# Designing a minibinder against a DUF4188 domain-containing protein

The surface this binder covers, on a DUF4188 domain-containing protein, is mostly helical. It runs from a cluster of tryptophans, through a strip of leucines and methionine, to a positively charged patch of arginine and lysine. The 63-residue minibinder lays two helices along it.

Target sequence: MTKIIEERMSAQIEGDFVVFLIGMRINVWWKVHKWLPVALAMMRMQKELRTLPIEQTGCLATRAGSPSVTIQYWRSFDHLEAYARDTAKQHMPAWKAFNKAAKSARKDVGIWHETFLVSDGQYDTLYSAMPLDGLGKASTTVPASGHMNTARGRVTGEDQ

Starting binder: MSRKEMIKAQTKARRLLEEFIDEVEEDLRETDDDDDRDDLREILSTARGMLEFVESLLARLQS

Predicted starting complex, target first:
Amino acid sequence: MTKIIEERMSAQIEGDFVVFLIGMRINVWWKVHKWLPVALAMMRMQKELRTLPIEQTGCLATRAGSPSVTIQYWRSFDHLEAYARDTAKQHMPAWKAFNKAAKSARKDVGIWHETFLVSDGQYDTLYSAMPLDGLGKASTTVPASGHMNTARGRVTGEDQ
Amino acid sequence: MSRKEMIKAQTKARRLLEEFIDEVEEDLRETDDDDDRDDLREILSTARGMLEFVESLLARLQS
Repeated sequence: MTKIIEERMSAQIEGDFVVFLIGMRINVWWKVHKWLPVALAMMRMQKELRTLPIEQTGCLATRAGSPSVTIQYWRSFDHLEAYARDTAKQHMPAWKAFNKAAKSARKDVGIWHETFLVSDGQYDTLYSAMPLDGLGKASTTVPASGHMNTARGRVTGEDQ
Repeated sequence: MSRKEMIKAQTKARRLLEEFIDEVEEDLRETDDDDDRDDLREILSTARGMLEFVESLLARLQS
């Protein structure tokens, strides 16, 4: 079902972008009524971001890192911040629902996120026998050849 | 928390998870794009794993 690209490919994205990691840790396993609402809110956030057009959200792609971690690629920090703070629109309720569930869970569920502001060209990707995924889904991909054959070449633009 | 309260809470959690799975399954039936379908299948796999965990807890609490 999923189509794989047999070639070694590398993502190319123009300009700055943002990588946002968000996750949860189940501190008390037997209190399902505490952690399940948080987990559902995270899954609803992923669904929301994949359903809405990029032009509306500025979210270029998402992927699951694990059941407890979601990775989001954003056009800019302003887009991410607008999503996280814009409860007034009511069209994108998932962040508000996530915060509410997390507050209710208190110490029974840990919450974390990490935000990375990526300057133009300051990244490396390689996909071998992979479907379109991650930053490659958020952008375009090209064959990894020439100066693109090594991680240093991909980051610097220089051969070898 | 009493056994009765745990069963009530886990039963509610099961219902909520089943409702979410039904929602995603409906979205999957209405989605044609292969990449979007794969995203939905990933969410379903996670949700179904959670449902199995909750069901095992209920089985232990009710035995």

All structures and outcomes here come from computational prediction, with no laboratory measurement behind them. Each variant is built on and compared with the template, meaning the best design so far, and every swap is in the binder.

1. Problem: Binder D39, on helix 2, forms salt bridges with target R50 and K137. What does D39S do? Solution: The swap is predicted to be tolerated, with no real gain, so the template stays. Serine rests against target R50 and hydrogen-bonds to it, which may compensate for the lost charge pairing.

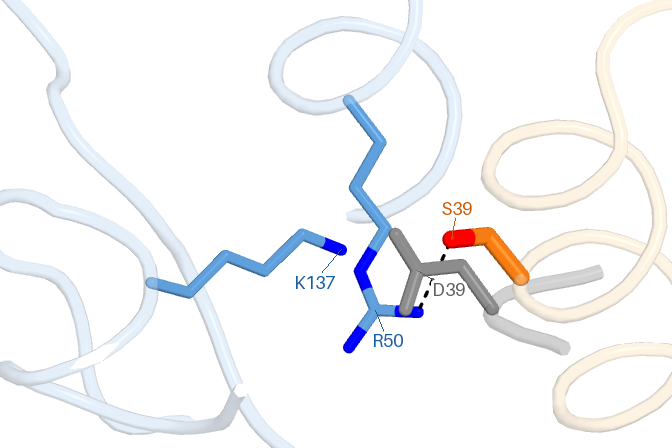
D39S beside target R50 and K137, with the old side chain gray, the new one orange and target residues blue. The close-ups each come from a single predicted structure, whose polar contacts are dashed; the description keeps to bonds found in a majority of the models.

2. Problem: On helix 1, binder L17 touches target L36, while binder E23 pairs with target R44 and K47. How does L17V/E23K fare? Solution: It underperforms in silico and is dropped. No reliable binding pose emerges, so contacts cannot explain the result. Valine's shorter reach or a lysine facing positive charges could be responsible.

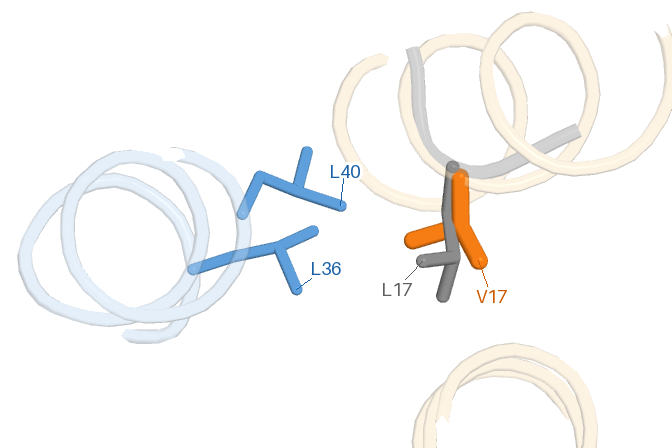
L17V with target L36 and L40.

3. Problem: Binder D27, on helix 1, lies against target K47 and forms a salt bridge with it. What follows from D27Y? Solution: This swap is predicted to be severely damaging and is discarded. The variant cannot be placed on the target with confidence, leaving only a guess that the bulky ring fits poorly here.

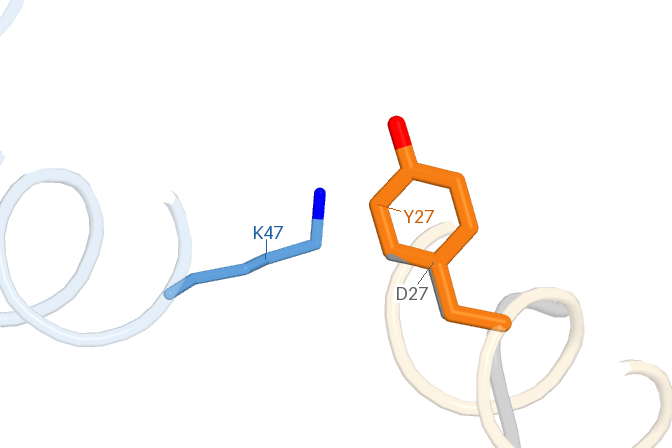
D27Y near target K47, with the variant laid onto the template's pose.

4. Problem: Binder I43, on helix 2, sits against target M43, Q46 and K47. What happens with I43Q? Solution: The variant outperforms the template by a wide margin in silico and replaces it. Glutamine stays in contact with target M43 and adds a hydrogen bond to its backbone. Isoleucine's side chain cannot make that bond, which probably helps anchor the helix.

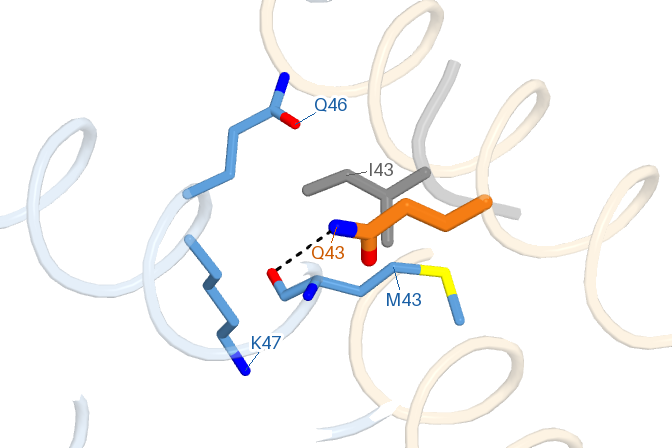
I43Q among target M43, Q46 and K47.

5. Problem: In the new template, binder D36 on helix 2 leans on target R50 in a salt bridge. Does D36N matter? Solution: The prediction hardly moves, and the template is kept. Asparagine hydrogen-bonds to target R50, suggesting that a charge is unnecessary here.

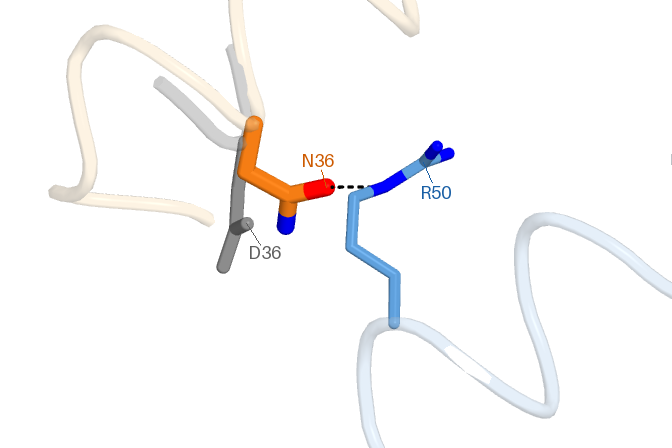
D36N next to target R50.

6. Problem: Starting again from binder D36 and its salt bridge to target R50, what does D36P do? Solution: Proline is predicted to be tolerated, though it is not carried forward. It only grazes target R50, so this contact appears dispensable. The position lies near the start of helix 2, where proline is often easier to accommodate.

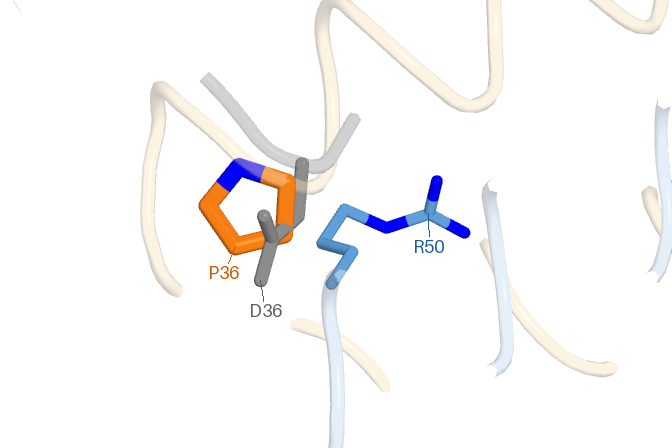
D36P next to target R50.

7. Problem: Binder E23 now pairs with target R44, and binder D27 with target K47. What if the acids trade lengths, in E23D/D27E? Solution: The pair underperforms in silico and is set aside. Both salt bridges survive, so the contacts do not explain the decline. Their geometry may matter, but neither swap can be singled out.

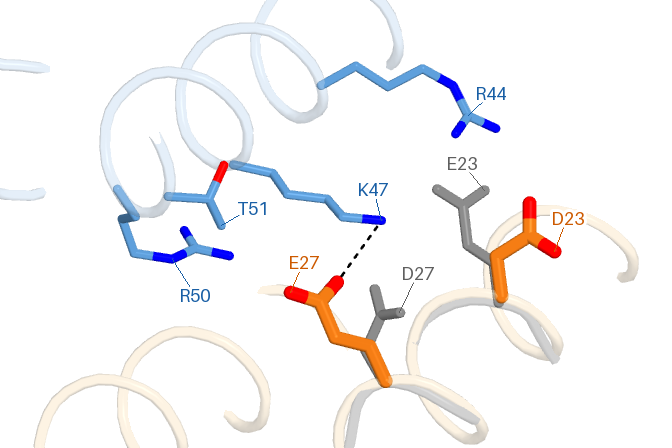
E23D/D27E with target R44, K47, R50 and T51.

8. Problem: On helix 2, binder D39 bridges to target R50, and binder M50 touches target W35 and M43. How does D39E/M50Y compare? Solution: The combination is predicted to be advantageous and becomes the template. Glutamate keeps the salt bridge, while tyrosine lies against target W35 and A39. An aromatic ring beside tryptophan is a plausible benefit, but either swap could contribute.

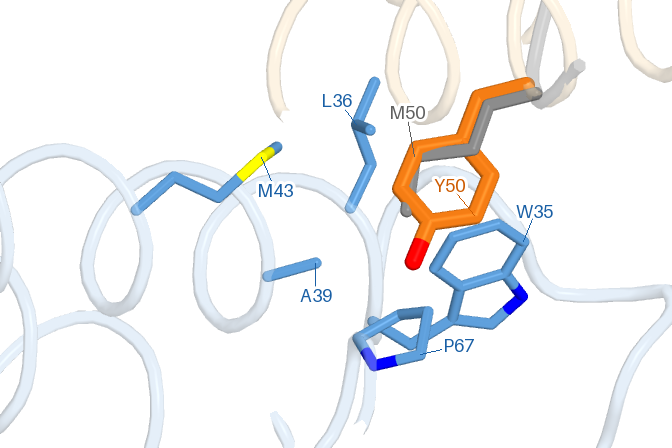
M50Y among target W35, L36, A39, M43 and P67.

9. Problem: Binder L17 meets target L36 in the hydrophobic strip. What comes of L17F? Solution: It underperforms badly in silico, so leucine stays. Phenylalanine reaches target W35, L36, L40 and M43, but the binder shifts and its F20 loses contact with target L40. The ring probably needs more room than the original arrangement allows, a reminder that touching more residues need not mean fitting better.

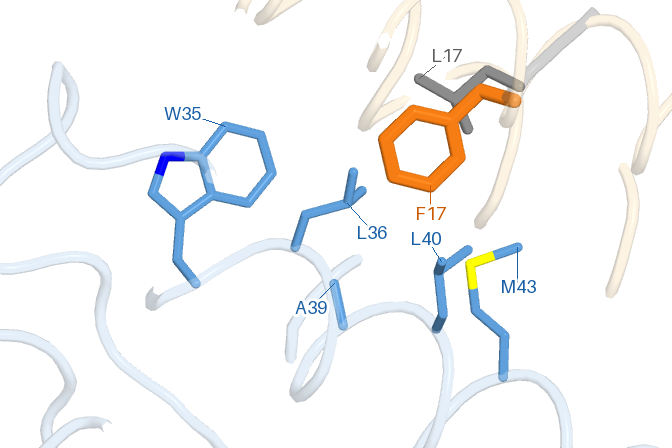
L17F with target W35, L36, A39, L40 and M43, the old binder laid onto the new pose.

10. Problem: Binder Q10, on helix 1, rests on target V32. What is the effect of Q10E? Solution: This variant outperforms the template in silico and takes its place. Glutamate sits against target V32 and H33, hydrogen-bonding to both backbones and to the histidine side chain. Binder A13 also settles against both residues. A likely reason is that a carboxylate is a good acceptor for backbone NH groups exposed at the start of a helix.

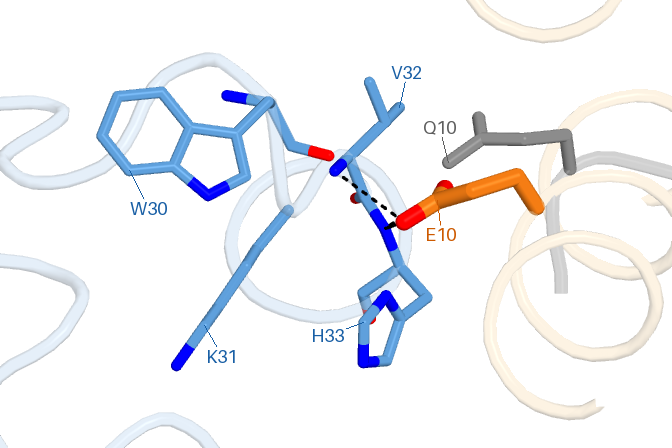
Q10E beside target W30, K31, V32 and H33.

11. Problem: Binder E10 hydrogen-bonds to target V32 and H33, and binder D34 on helix 2 touches target M1. Where does E10I/D34F lead? Solution: It is predicted to be highly damaging and is not kept. Isoleucine still touches target V32 but loses the hydrogen bonds, while phenylalanine meets target K3. Those missing bonds are a likely cause, although D34F may share the blame.

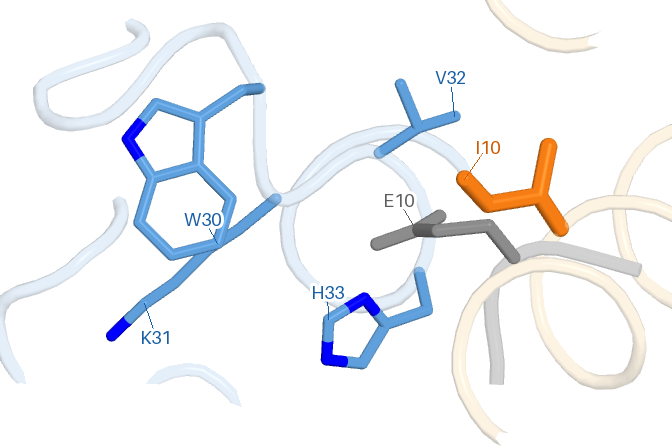
E10I beside target W30, K31, V32 and H33.

12. Problem: Binder D36 still pairs with target R50. Does lengthening it, with D36E, change anything? Solution: The variant runs level with the template in silico, and aspartate remains. Glutamate keeps the salt bridge and adds some packing against target R50, apparently at a position that contributes little.

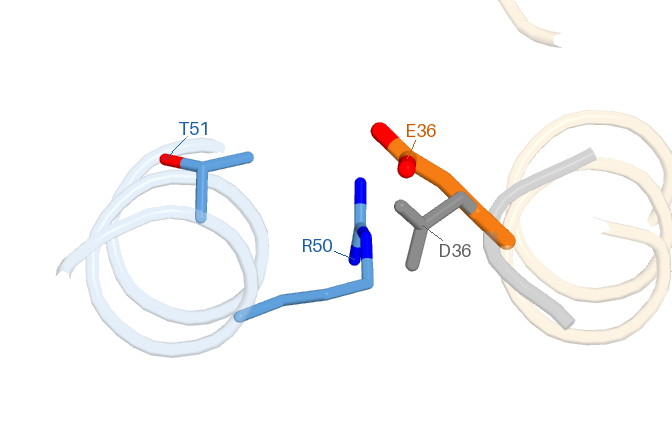
D36E with target R50 and T51.

13. Problem: Binder D36 and E39 both bridge to target R50, and the latter also touches target Q46. What about D36Y/E39P? Solution: Together the swaps are predicted to be tolerated, leaving the template unchanged. Tyrosine merely brushes target R50 and T51, and proline rests on target R50. Both salt bridges vanish, which suggests that neither is essential.

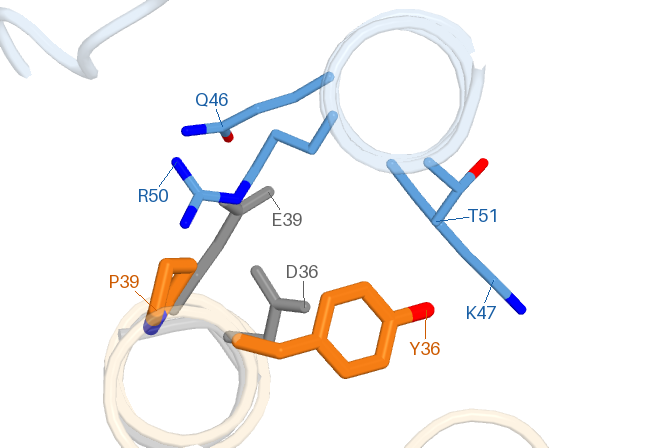
D36Y/E39P with target Q46, K47, R50 and T51.

14. Problem: Binder D27 holds a salt bridge to target K47. How does D27Q perform? Solution: It makes little computed difference and is not adopted. Glutamine lies against target K47 without the charge pairing. The earlier trouble with tyrosine therefore seems more likely to reflect bulk or shape than lost charge, though the template has changed since.

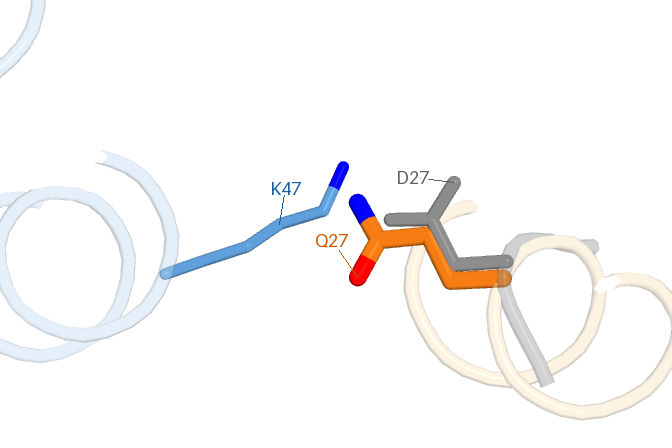
D27Q next to target K47.

15. Problem: On helix 1, binder E10 bonds to target V32 and H33, and binder L16 contacts target L40. What results from E10D/L16E? Solution: The variant underperforms in silico, and the template stands. Aspartate keeps the hydrogen bonds to target H33 but loses the one to the V32 backbone, while the new glutamate scarcely reaches target L40 and R44. The shorter acid, the lost hydrophobic contact or both could account for this.

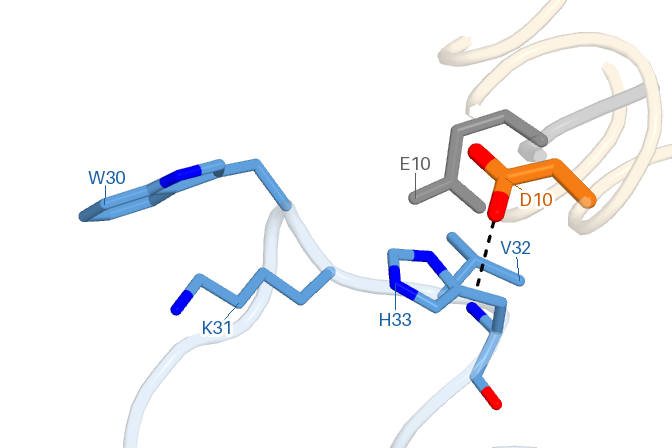
E10D beside target W30, K31, V32 and H33.

16. Problem: Binder Y50 lies against target W35 and A39. What happens when Y50F removes its hydroxyl? Solution: The swap is predicted to be neutral, so tyrosine is retained. Phenylalanine keeps both contacts and adds target L36, implying that the hydroxyl contributes little.

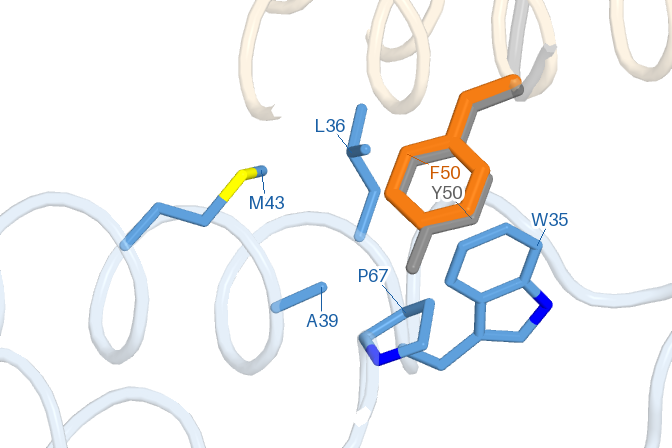
Y50F among target W35, L36, A39, M43 and P67.

The best design overall is variant 10, which carries Q10E/D39E/I43Q/M50Y. It far outperforms the starting binder in silico, and its interface is predicted with confidence.

Final binder: MSRKEMIKAETKARRLLEEFIDEVEEDLRETDDDDDRDELREQLSTARGYLEFVESLLARLQS

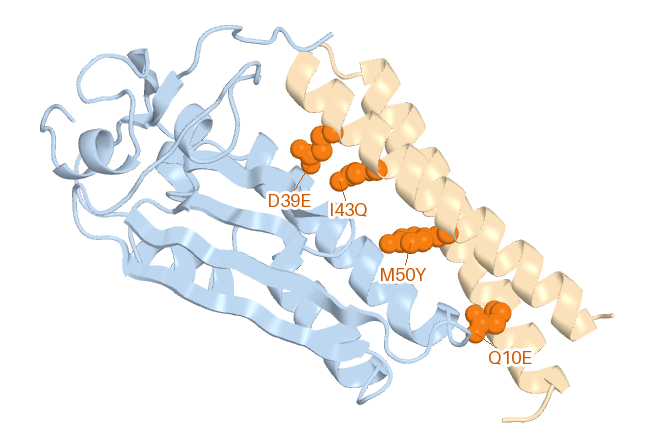
The final complex, with the target pale blue, the binder pale orange and side chains that differ from the start as orange spheres.

What does this target want from a binder? The predictions most clearly favor polar side chains that reach its backbone: glutamate at binder position 10 for target V32 and H33, and glutamine at binder position 43 for target M43. Between these anchors, binder L16, L17 and F20 cover the hydrophobic strip of target L36, L40 and M43. Tyrosine and phenylalanine serve about equally at binder position 50, beside target W35, although the ring's benefit is never separated from that of D39E.

At the charged end, the modelled binder faces target R44, K47 and R50 with acids, but several look optional. Binder positions 36 and 39 accept varied side chains, and position 27 accepts glutamine. The predictions strongly disfavor phenylalanine at binder position 17 and tyrosine at 27. They also argue against shortening E10 or making it hydrophobic, charging L16, and shortening E23 or reversing its charge, though these cautions about the binder all rest on paired swaps.